Side-chain substitutions in a minibinder against deoxyribose-phosphate aldolase

The target is a deoxyribose-phosphate aldolase from the TACK group of archaea: MGLPGADIMKLVDHTILKPYSTKEDVRRVFQEAVSFGCYSICVNPVYVSFARSLVDDAGANLRVCSVIDFPFGAMDTESRVEAIARAAANGADEVDIVAPITLVKSGRWAEVTRDLSRVVRAAHGEGLVIKVIVEDAYTTRDEKLKLYEIVATSGADFIKTGTGFEDREYASSIGNRPGAQADNVRLMAEVANKYNPSLGIKAAGGIRTLRQVQELLEASGRPPDPSKFRIGTSAAASIWRDVSSGRA

The starting design is a minibinder of 72 residues: SSEEEADARQRRKLKEIFEFFLALFQKDGLDTESLKQIYQNVASSPVVTDEAVKDAEENMRALFNFKKKQQQ

Predicted starting complex, target first:
Amino acid sequence: MGLPGADIMKLVDHTILKPYSTKEDVRRVFQEAVSFGCYSICVNPVYVSFARSLVDDAGANLRVCSVIDFPFGAMDTESRVEAIARAAANGADEVDIVAPITLVKSGRWAEVTRDLSRVVRAAHGEGLVIKVIVEDAYTTRDEKLKLYEIVATSGADFIKTGTGFEDREYASSIGNRPGAQADNVRLMAEVANKYNPSLGIKAAGGIRTLRQVQELLEASGRPPDPSKFRIGTSAAASIWRDVSSGRA
Amino acid sequence: SSEEEADARQRRKLKEIFEFFLALFQKDGLDTESLKQIYQNVASSPVVTDEAVKDAEENMRALFNFKKKQQQ
């Protein structure tokens, strides 16, 4: 994979989503995103318009990403659609929405399909890129395969591994580990390639090293192109240090 | 080869752009660490493309604008 550092950093959605984060944190993350050459800044919904103003005022070539129904995926479909419209109105370019996990765990696949179809249509109607978070830590292998197929056929632009806010005790109780896992990304890519080869893949959760990025990119089978592969991380500075020091 | 010549040309262009912004940052008393990071991220590439140089220039300009506003 001997990719140059600029090619690695352009895959990064630099993220600040902790509930105790402030405007000052958003400013810091914005400066870092520009300095490292990241693809986007990803902020809580209340900061979308502020992040938009930072980008526009600086003339930066940086996308604004936010989250919908994050991290639980527990809002009804109408509320999810309304939140997408608000994000667009406030100046988002991209949204990451959590799949309706309670419906997934209930095996209510027709309802999952209808919800995701509606939210994808709503996002595209607003001109947004939409990424569906499948929350791998909360699903069995059989549930993963079904949900990946639904996302791949929903029209979503990306399938995304997890929120990074998973309940670790629950994940452990069903034999899963939190955070992005190369095996899940590989399975995700297999399903995507069968049903929608154009589906992008985003890995998120616990990613802080160049080696992790390279392993996840390799598992995805995607080219190092931000329209096909993304990394969601709050630790972009750590990845940048690896790149700058020549570490692989 | 013509590929090596194109790479050398782009590296010279990148360096000239960096030196221009470095002078601006220094004149205005702005911290230069982030500016150096933009330069290093591109210069460390095995091949420097025209697109990468354009992106770096845009980011250097955006950083300058951002830091100038913070001074106000």

The site is mostly helical. The binder's second helix lies against target Gln31, Ser35, Phe36 and Trp240, while its third runs across target Arg27, Phe30, Gln31 and Val34 and the stretch from Asp57 to Asn61. Every structure here, and every gain, loss or neutral effect, is a computational estimate rather than a measurement. Each mutant is built on and compared with the template, the best design so far.

Binder Asn41, in the second helix, hydrogen-bonds to the backbone of target Phe36. What does Asn41Phe do? The predicted effect is strongly negative, and the mutant cannot be placed reliably on the target. The ring cannot make that hydrogen bond, and it may also be too bulky.

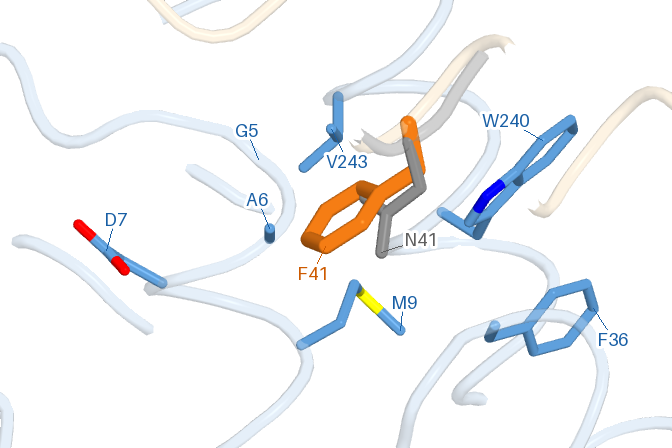
Asn41Phe overlaid on the template's pose, with the old side chain gray, the new one orange, and target residues including Met9, Phe36 and Trp240 blue. Here and below, any dashes link polar atoms that lie close in one sampled model; some don't hold up in repeat predictions, and the text doesn't count them.

One turn away, binder Gln37 rests against target Trp240. How does Gln37Trp fare? It is predicted to be neutral. The indole touches target Phe36 as well as Trp240, but binder Ser34 loses its hydrogen bond to target Ser35, so gain and loss may cancel.

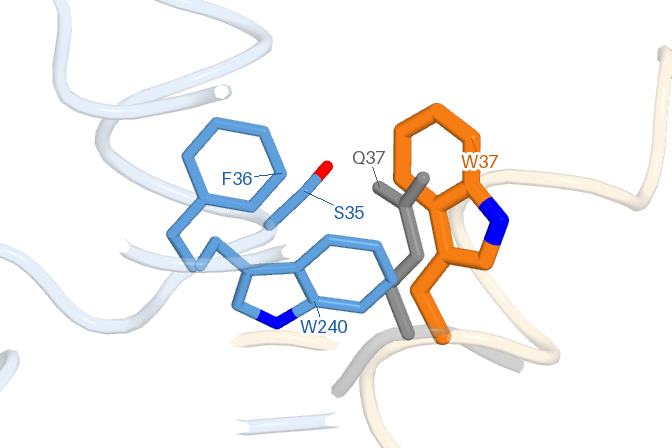
Gln37Trp with target Ser35, Phe36 and Trp240.

Next door, binder Ile38 contacts target Ser35. What follows when Ile38Val removes one carbon? The mutant is a better predicted binder and becomes the template. Valine keeps the contact, while binder Asn59 gains a hydrogen bond to the backbone of target Val34 and binder Leu63 reaches the same residue. Binder Ser34 trades its hydrogen bonds for packing against target Gln31. Perhaps the smaller side chain lets the third helix settle closer.

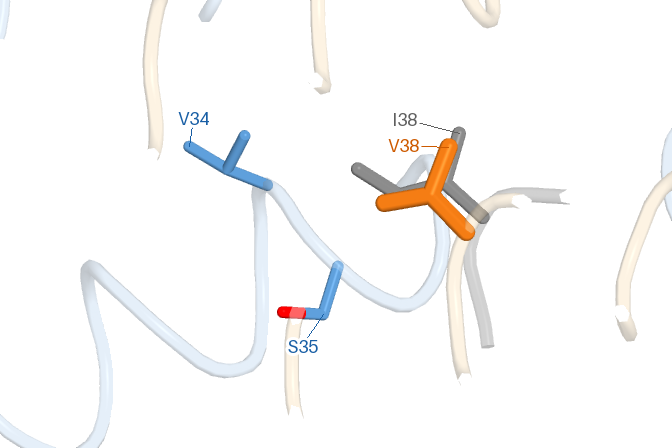
Ile38Val with target Val34 and Ser35.

Late in the third helix, binder Lys69 forms a salt bridge with target Asp57. Does Lys69Arg, which keeps the charge, make a difference? The predicted effect is negligible. Arginine touches Asp57 without the salt bridge, and binder Asn59 loses its new hydrogen bond, suggesting that neither interaction is essential.

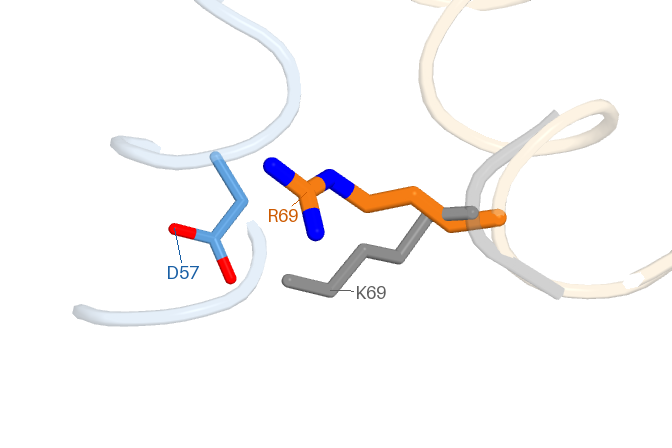
Lys69Arg with target Asp57.

In this template, binder Asn41 touches target Trp240 besides bonding to the Phe36 backbone. What about Asn41Trp? It is predicted to be highly deleterious, with no dependable model of the complex. As with phenylalanine, a large, rigid ring probably lacks room.

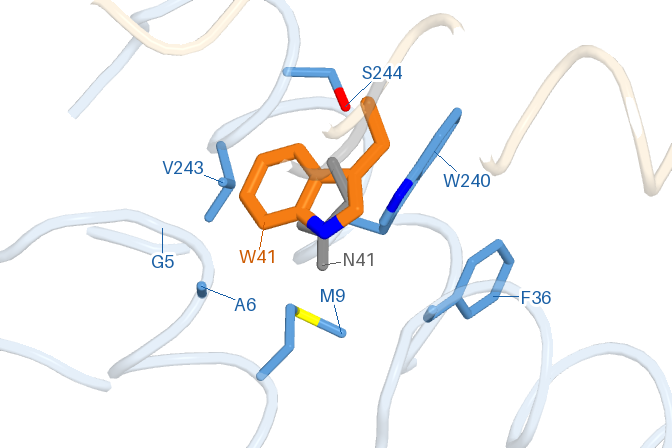
Asn41Trp with target residues including Ala6, Met9, Phe36 and Trp240.

Suppose Asn41Val comes together with Ser45Leu and Asn59Phe. Binder Asn41 has the contacts just described, Ser45 in the following loop grazes target Pro4, Gly5 and Ala6, and binder Asn59 leans on target Val34 and bonds to its backbone. What is the net result? This is a much poorer predicted binder, whose position on the target is uncertain. No one substitution can be singled out as the cause.

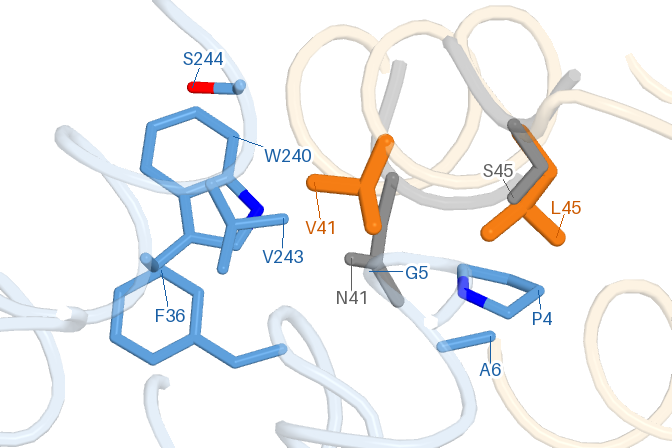
Asn41Val and Ser45Leu overlaid on the template's pose, near target Pro4, Gly5, Ala6, Phe36 and Trp240.

Binder Val38 meets target Ser35, binder Asn41 meets target Phe36 and Trp240, and binder Lys67, in the third helix, hydrogen-bonds to target Gln31. How do Val38Ile, Asn41Phe and Lys67Met act together? Their predicted effect is sharply negative, and no trustworthy complex emerges. The first reverses a favorable substitution and the second is deleterious alone in the starting design, so we learn little about Lys67Met.

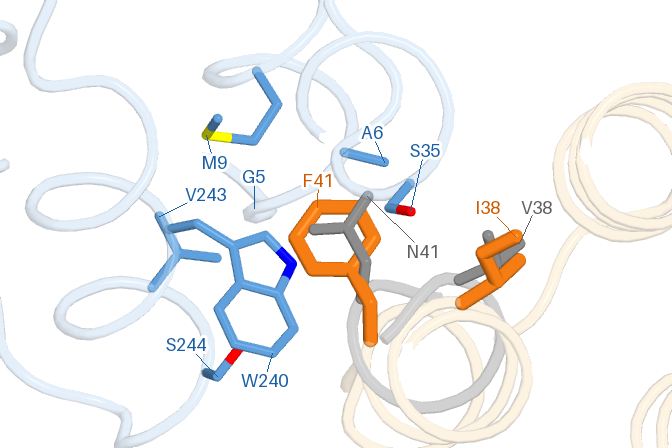
Asn41Phe and Val38Ile with target residues including Met9, Ser35 and Trp240.

Binder Ala62, in the third helix, sits against target Ala58 and Ala60. What happens when Ala62Met lengthens it? The substitution is predicted to be strongly deleterious, leaving the binding arrangement unresolved. The chains probably approach so closely here that little more than a methyl group fits.

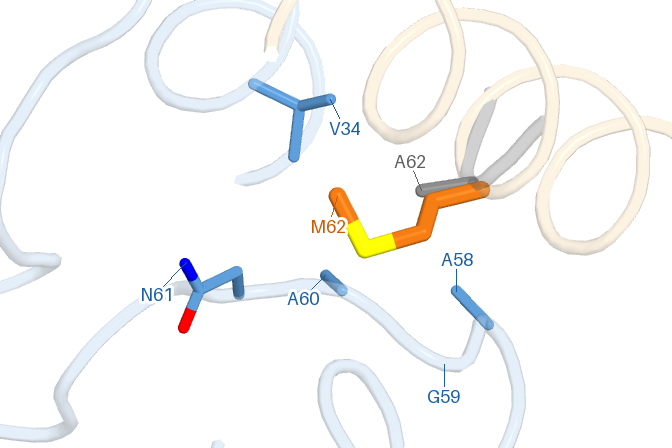
Ala62Met overlaid on the template's pose, near target Val34, Ala58 and Ala60.

And if Ala62Tyr presents a ring to those same target alanines? The mutant is a far poorer predicted binder, again without a reliable placement. A flexible chain and a flat ring fare alike, which points to size as the problem.

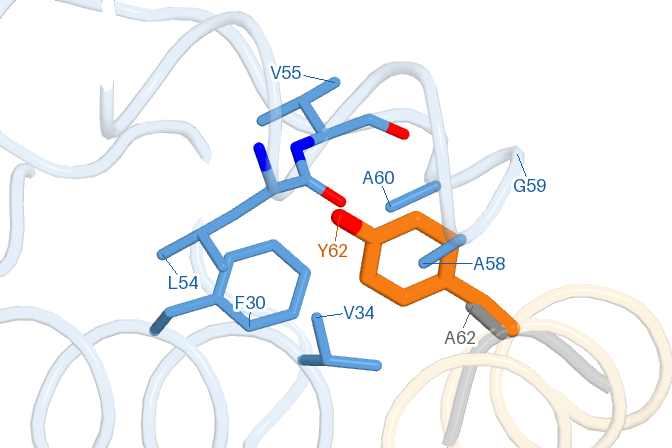
Ala62Tyr overlaid on the template's pose, near target Phe30, Val34, Ala58 and Ala60.

A turn further on, binder Phe66 lies against target Arg27, Phe30 and Gln31. What comes of exchanging one hydrophobic residue for another in Phe66Met? The predicted effect is large and negative, and the modelled complex is too uncertain to interpret. Methionine presumably cannot cover this patch as a broad aromatic face does.

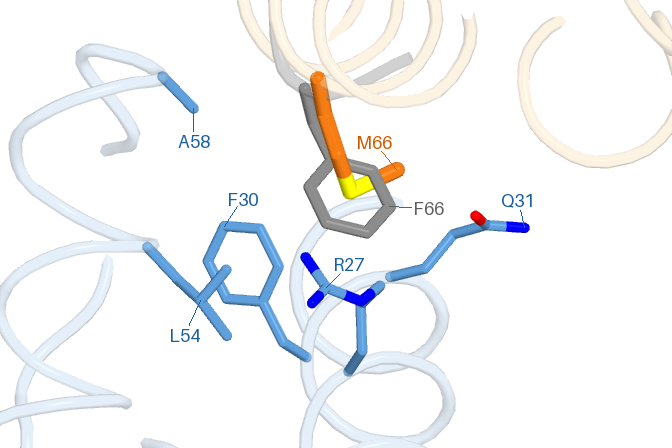
Phe66Met with target Arg27, Phe30, Gln31, Leu54 and Ala58.

Earlier in that helix, binder Glu58 only brushes target Asn61. Does removing its charge with Glu58Gln matter? The substitution is predicted to be beneficial, and it joins Val38 in the template. Glutamine packs against Asn61 and hydrogen-bonds to the backbone of target Gly59, plausibly because its amide can donate a hydrogen bond where a carboxylate cannot. Binder Gln37 and Leu63 also gain contacts with target Ser35, although binder Asn59 loses its bond to target Val34.

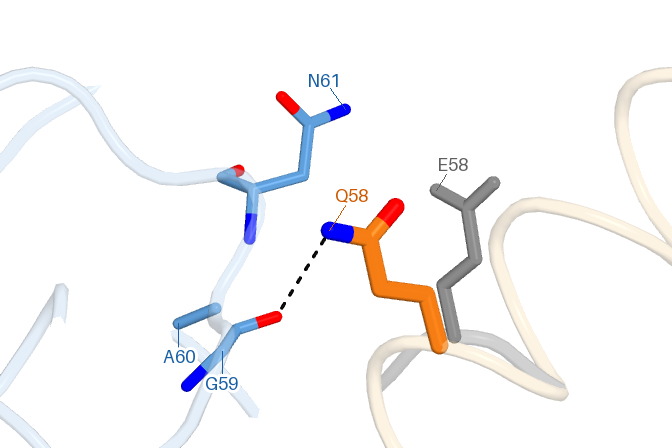
Glu58Gln with target Gly59, Ala60 and Asn61.

What if Val38Leu, Gln58Leu and Ala62Tyr are combined, replacing the residues that meet target Ser35, Gly59 and Asn61, and Ala58 and Ala60, respectively? The result is a much poorer predicted binder with no well-defined position. Tyrosine at 62 could be enough to explain this, given its earlier effect alone, so the leucines cannot be judged.

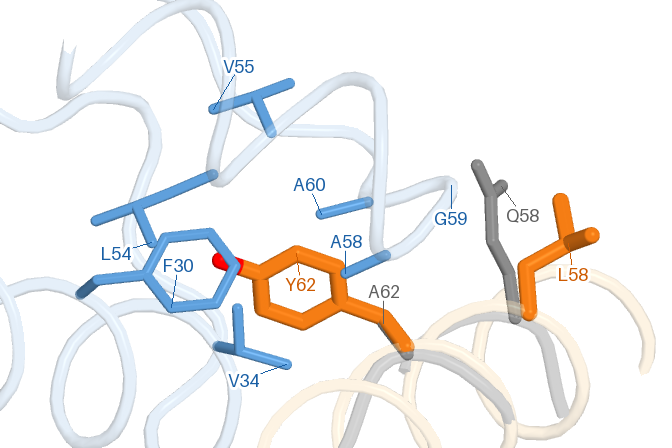
Ala62Tyr and Gln58Leu overlaid on the template's pose, near target Val34, Ala58, Gly59 and Ala60.

Binder Gln37 now bonds to target Ser35 and touches Phe36 and Trp240. Binder Gln58 bonds to target Gly59, and binder Phe66 covers target Arg27, Phe30, Gln31 and Leu54. Where do Gln37Arg, Gln58Val and Phe66Ile lead? Together they are predicted to be highly deleterious. Arginine keeps the old contacts, but valine loses the Gly59 bond, and isoleucine gives up Arg27 and Leu54 while reaching target Ala58. Among other shifts, target Gln31 bonds to binder Gln70 instead of Lys67. The losses at 58 and 66 are plausible causes, though neither is isolated.

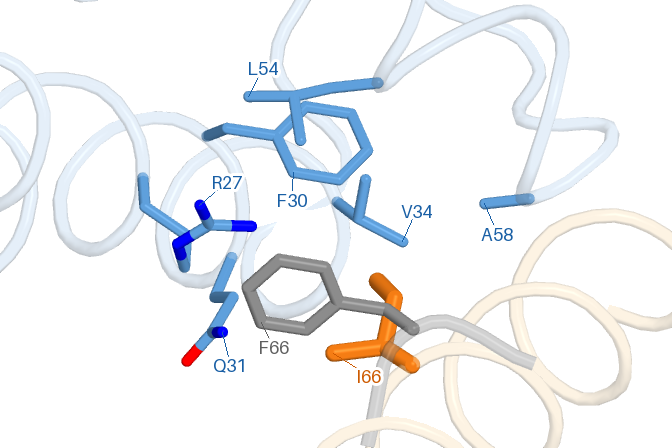
Phe66Ile with target residues including Arg27, Phe30, Gln31, Leu54 and Ala58.

With Gln58 a turn away, binder Ala62 still faces target Ala58 and Ala60. How does Ala62Met behave in this setting? Its predicted effect is again strongly negative, with no credible bound structure. The apparent shortage of space persists.

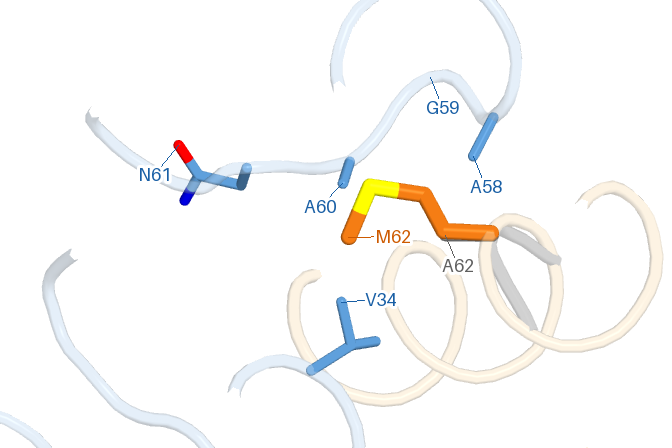
Ala62Met overlaid on the template's pose, near target Ala58, Gly59, Ala60 and Asn61.

Return to binder Gln37, beside target Ser35, Phe36 and Trp240. What does adding a charge through Gln37Glu do? It is predicted to be neutral. Glutamate retains only Trp240, and binder Leu63 loses touch with target Ser35. The extra contacts of glutamine seem to count for little.

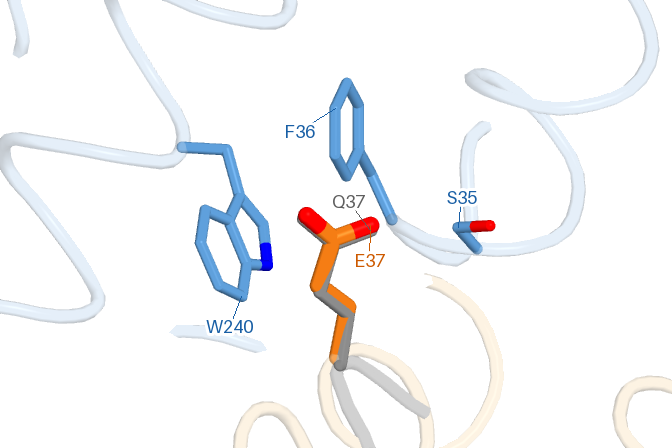
Gln37Glu with target Ser35, Phe36 and Trp240.

What about Phe66Leu, which puts a branched chain where the ring meets target Arg27, Phe30, Gln31 and Leu54? This mutant is a far poorer predicted binder and cannot be positioned with confidence. Taken with methionine, it suggests that the patch needs the ring's size and shape as well as its hydrophobicity.

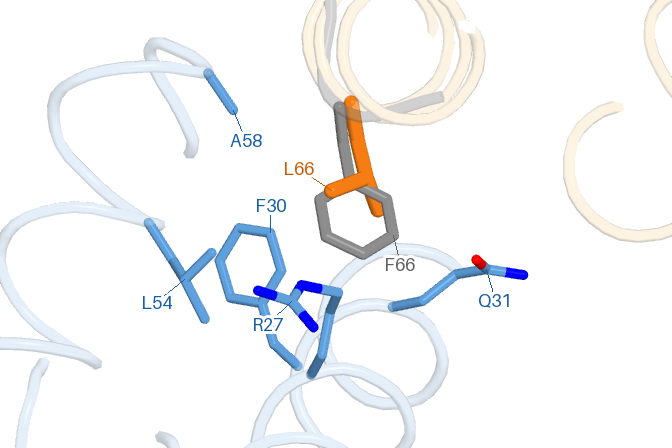
Phe66Leu with target Arg27, Phe30, Gln31, Leu54 and Ala58.

In the current template, binder Asn41 rests on target Ala6 and Trp240, binder Gln58 engages target Gly59 and Asn61, and binder Gln70, near the end of the third helix, skims target Arg27 and Gln31. What do Asn41Leu, Gln58Asn and Gln70Glu yield? The predicted effect is strongly positive, and all three enter the template. Leucine nestles among target Gly5, Ala6, Met9 and Trp240, whereas Asn58 makes no lasting contact and Glu70 sits near the like charge of target Glu24. Binder Gln40 reaches target Trp240 and binder Asn59 regains its bond to target Val34, while binder Gln37 loses its bond to target Ser35 and binder Pro46 leaves target Pro4. Leucine filling a hydrophobic hollow too tight for rings is the likeliest explanation, but no mutant tests it alone.

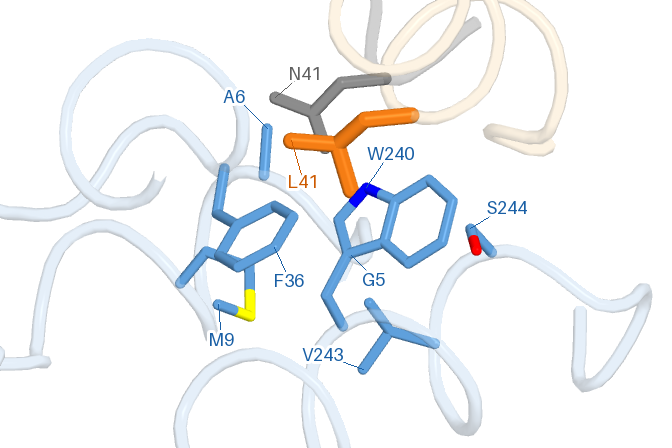
Asn41Leu with target residues including Gly5, Ala6, Met9 and Trp240.

Binder Asn65, in the third helix, touches target Ala58 and hydrogen-bonds to its backbone. How does Asn65His compare? It is predicted to be strongly deleterious. Histidine makes only glancing contact with target Asp57 and Ala58, and binder Gln40 and Leu41 both lose target Trp240, with Leu41 meeting target Phe36 instead. Losing the backbone bond may shift the whole binder.

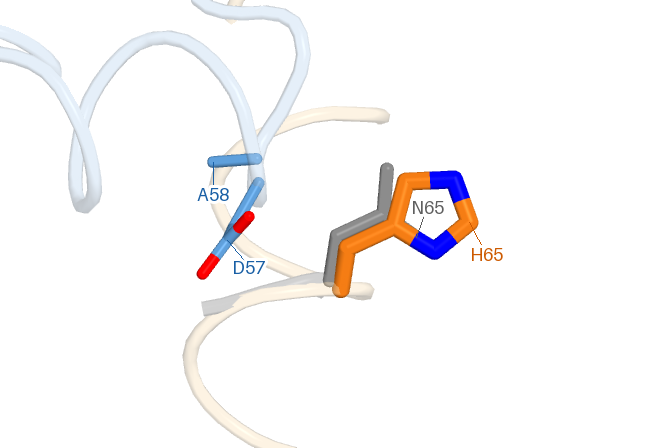
Asn65His with target Asp57 and Ala58.

The best design of the series carries Ile38Val, Asn41Leu, Glu58Asn and Gln70Glu, and is a far better predicted binder than the start, with a confidently modelled interface: SSEEEADARQRRKLKEIFEFFLALFQKDGLDTESLKQVYQLVASSPVVTDEAVKDAENNMRALFNFKKKEQQ

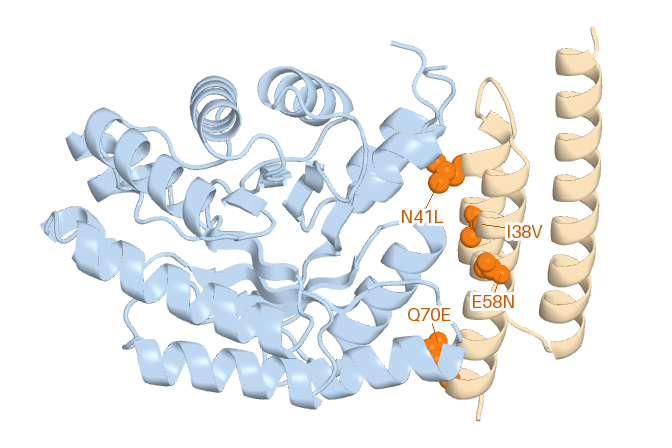
The final complex, with the target pale blue, the binder pale orange, and side chains that differ from the start as orange spheres.

What, then, does this target want? On the binder's third helix, the predictions favor a tiny side chain at 62 against target Ala58 and Ala60, asparagine at 65 to bond to the Ala58 backbone, and phenylalanine at 66 across target Arg27, Phe30, Gln31 and Leu54. On the second helix, they favor valine over isoleucine at 38 and probably leucine at 41, between target Met9 and Trp240. Binder position 37 tolerates tryptophan or glutamate, and 69 accepts arginine. At 58, glutamine is preferred to glutamate, although the best design does without its hydrogen bond. The predictions argue against aromatic rings at 41, bulk at 62, histidine at 65 and aliphatic replacements for the ring at 66.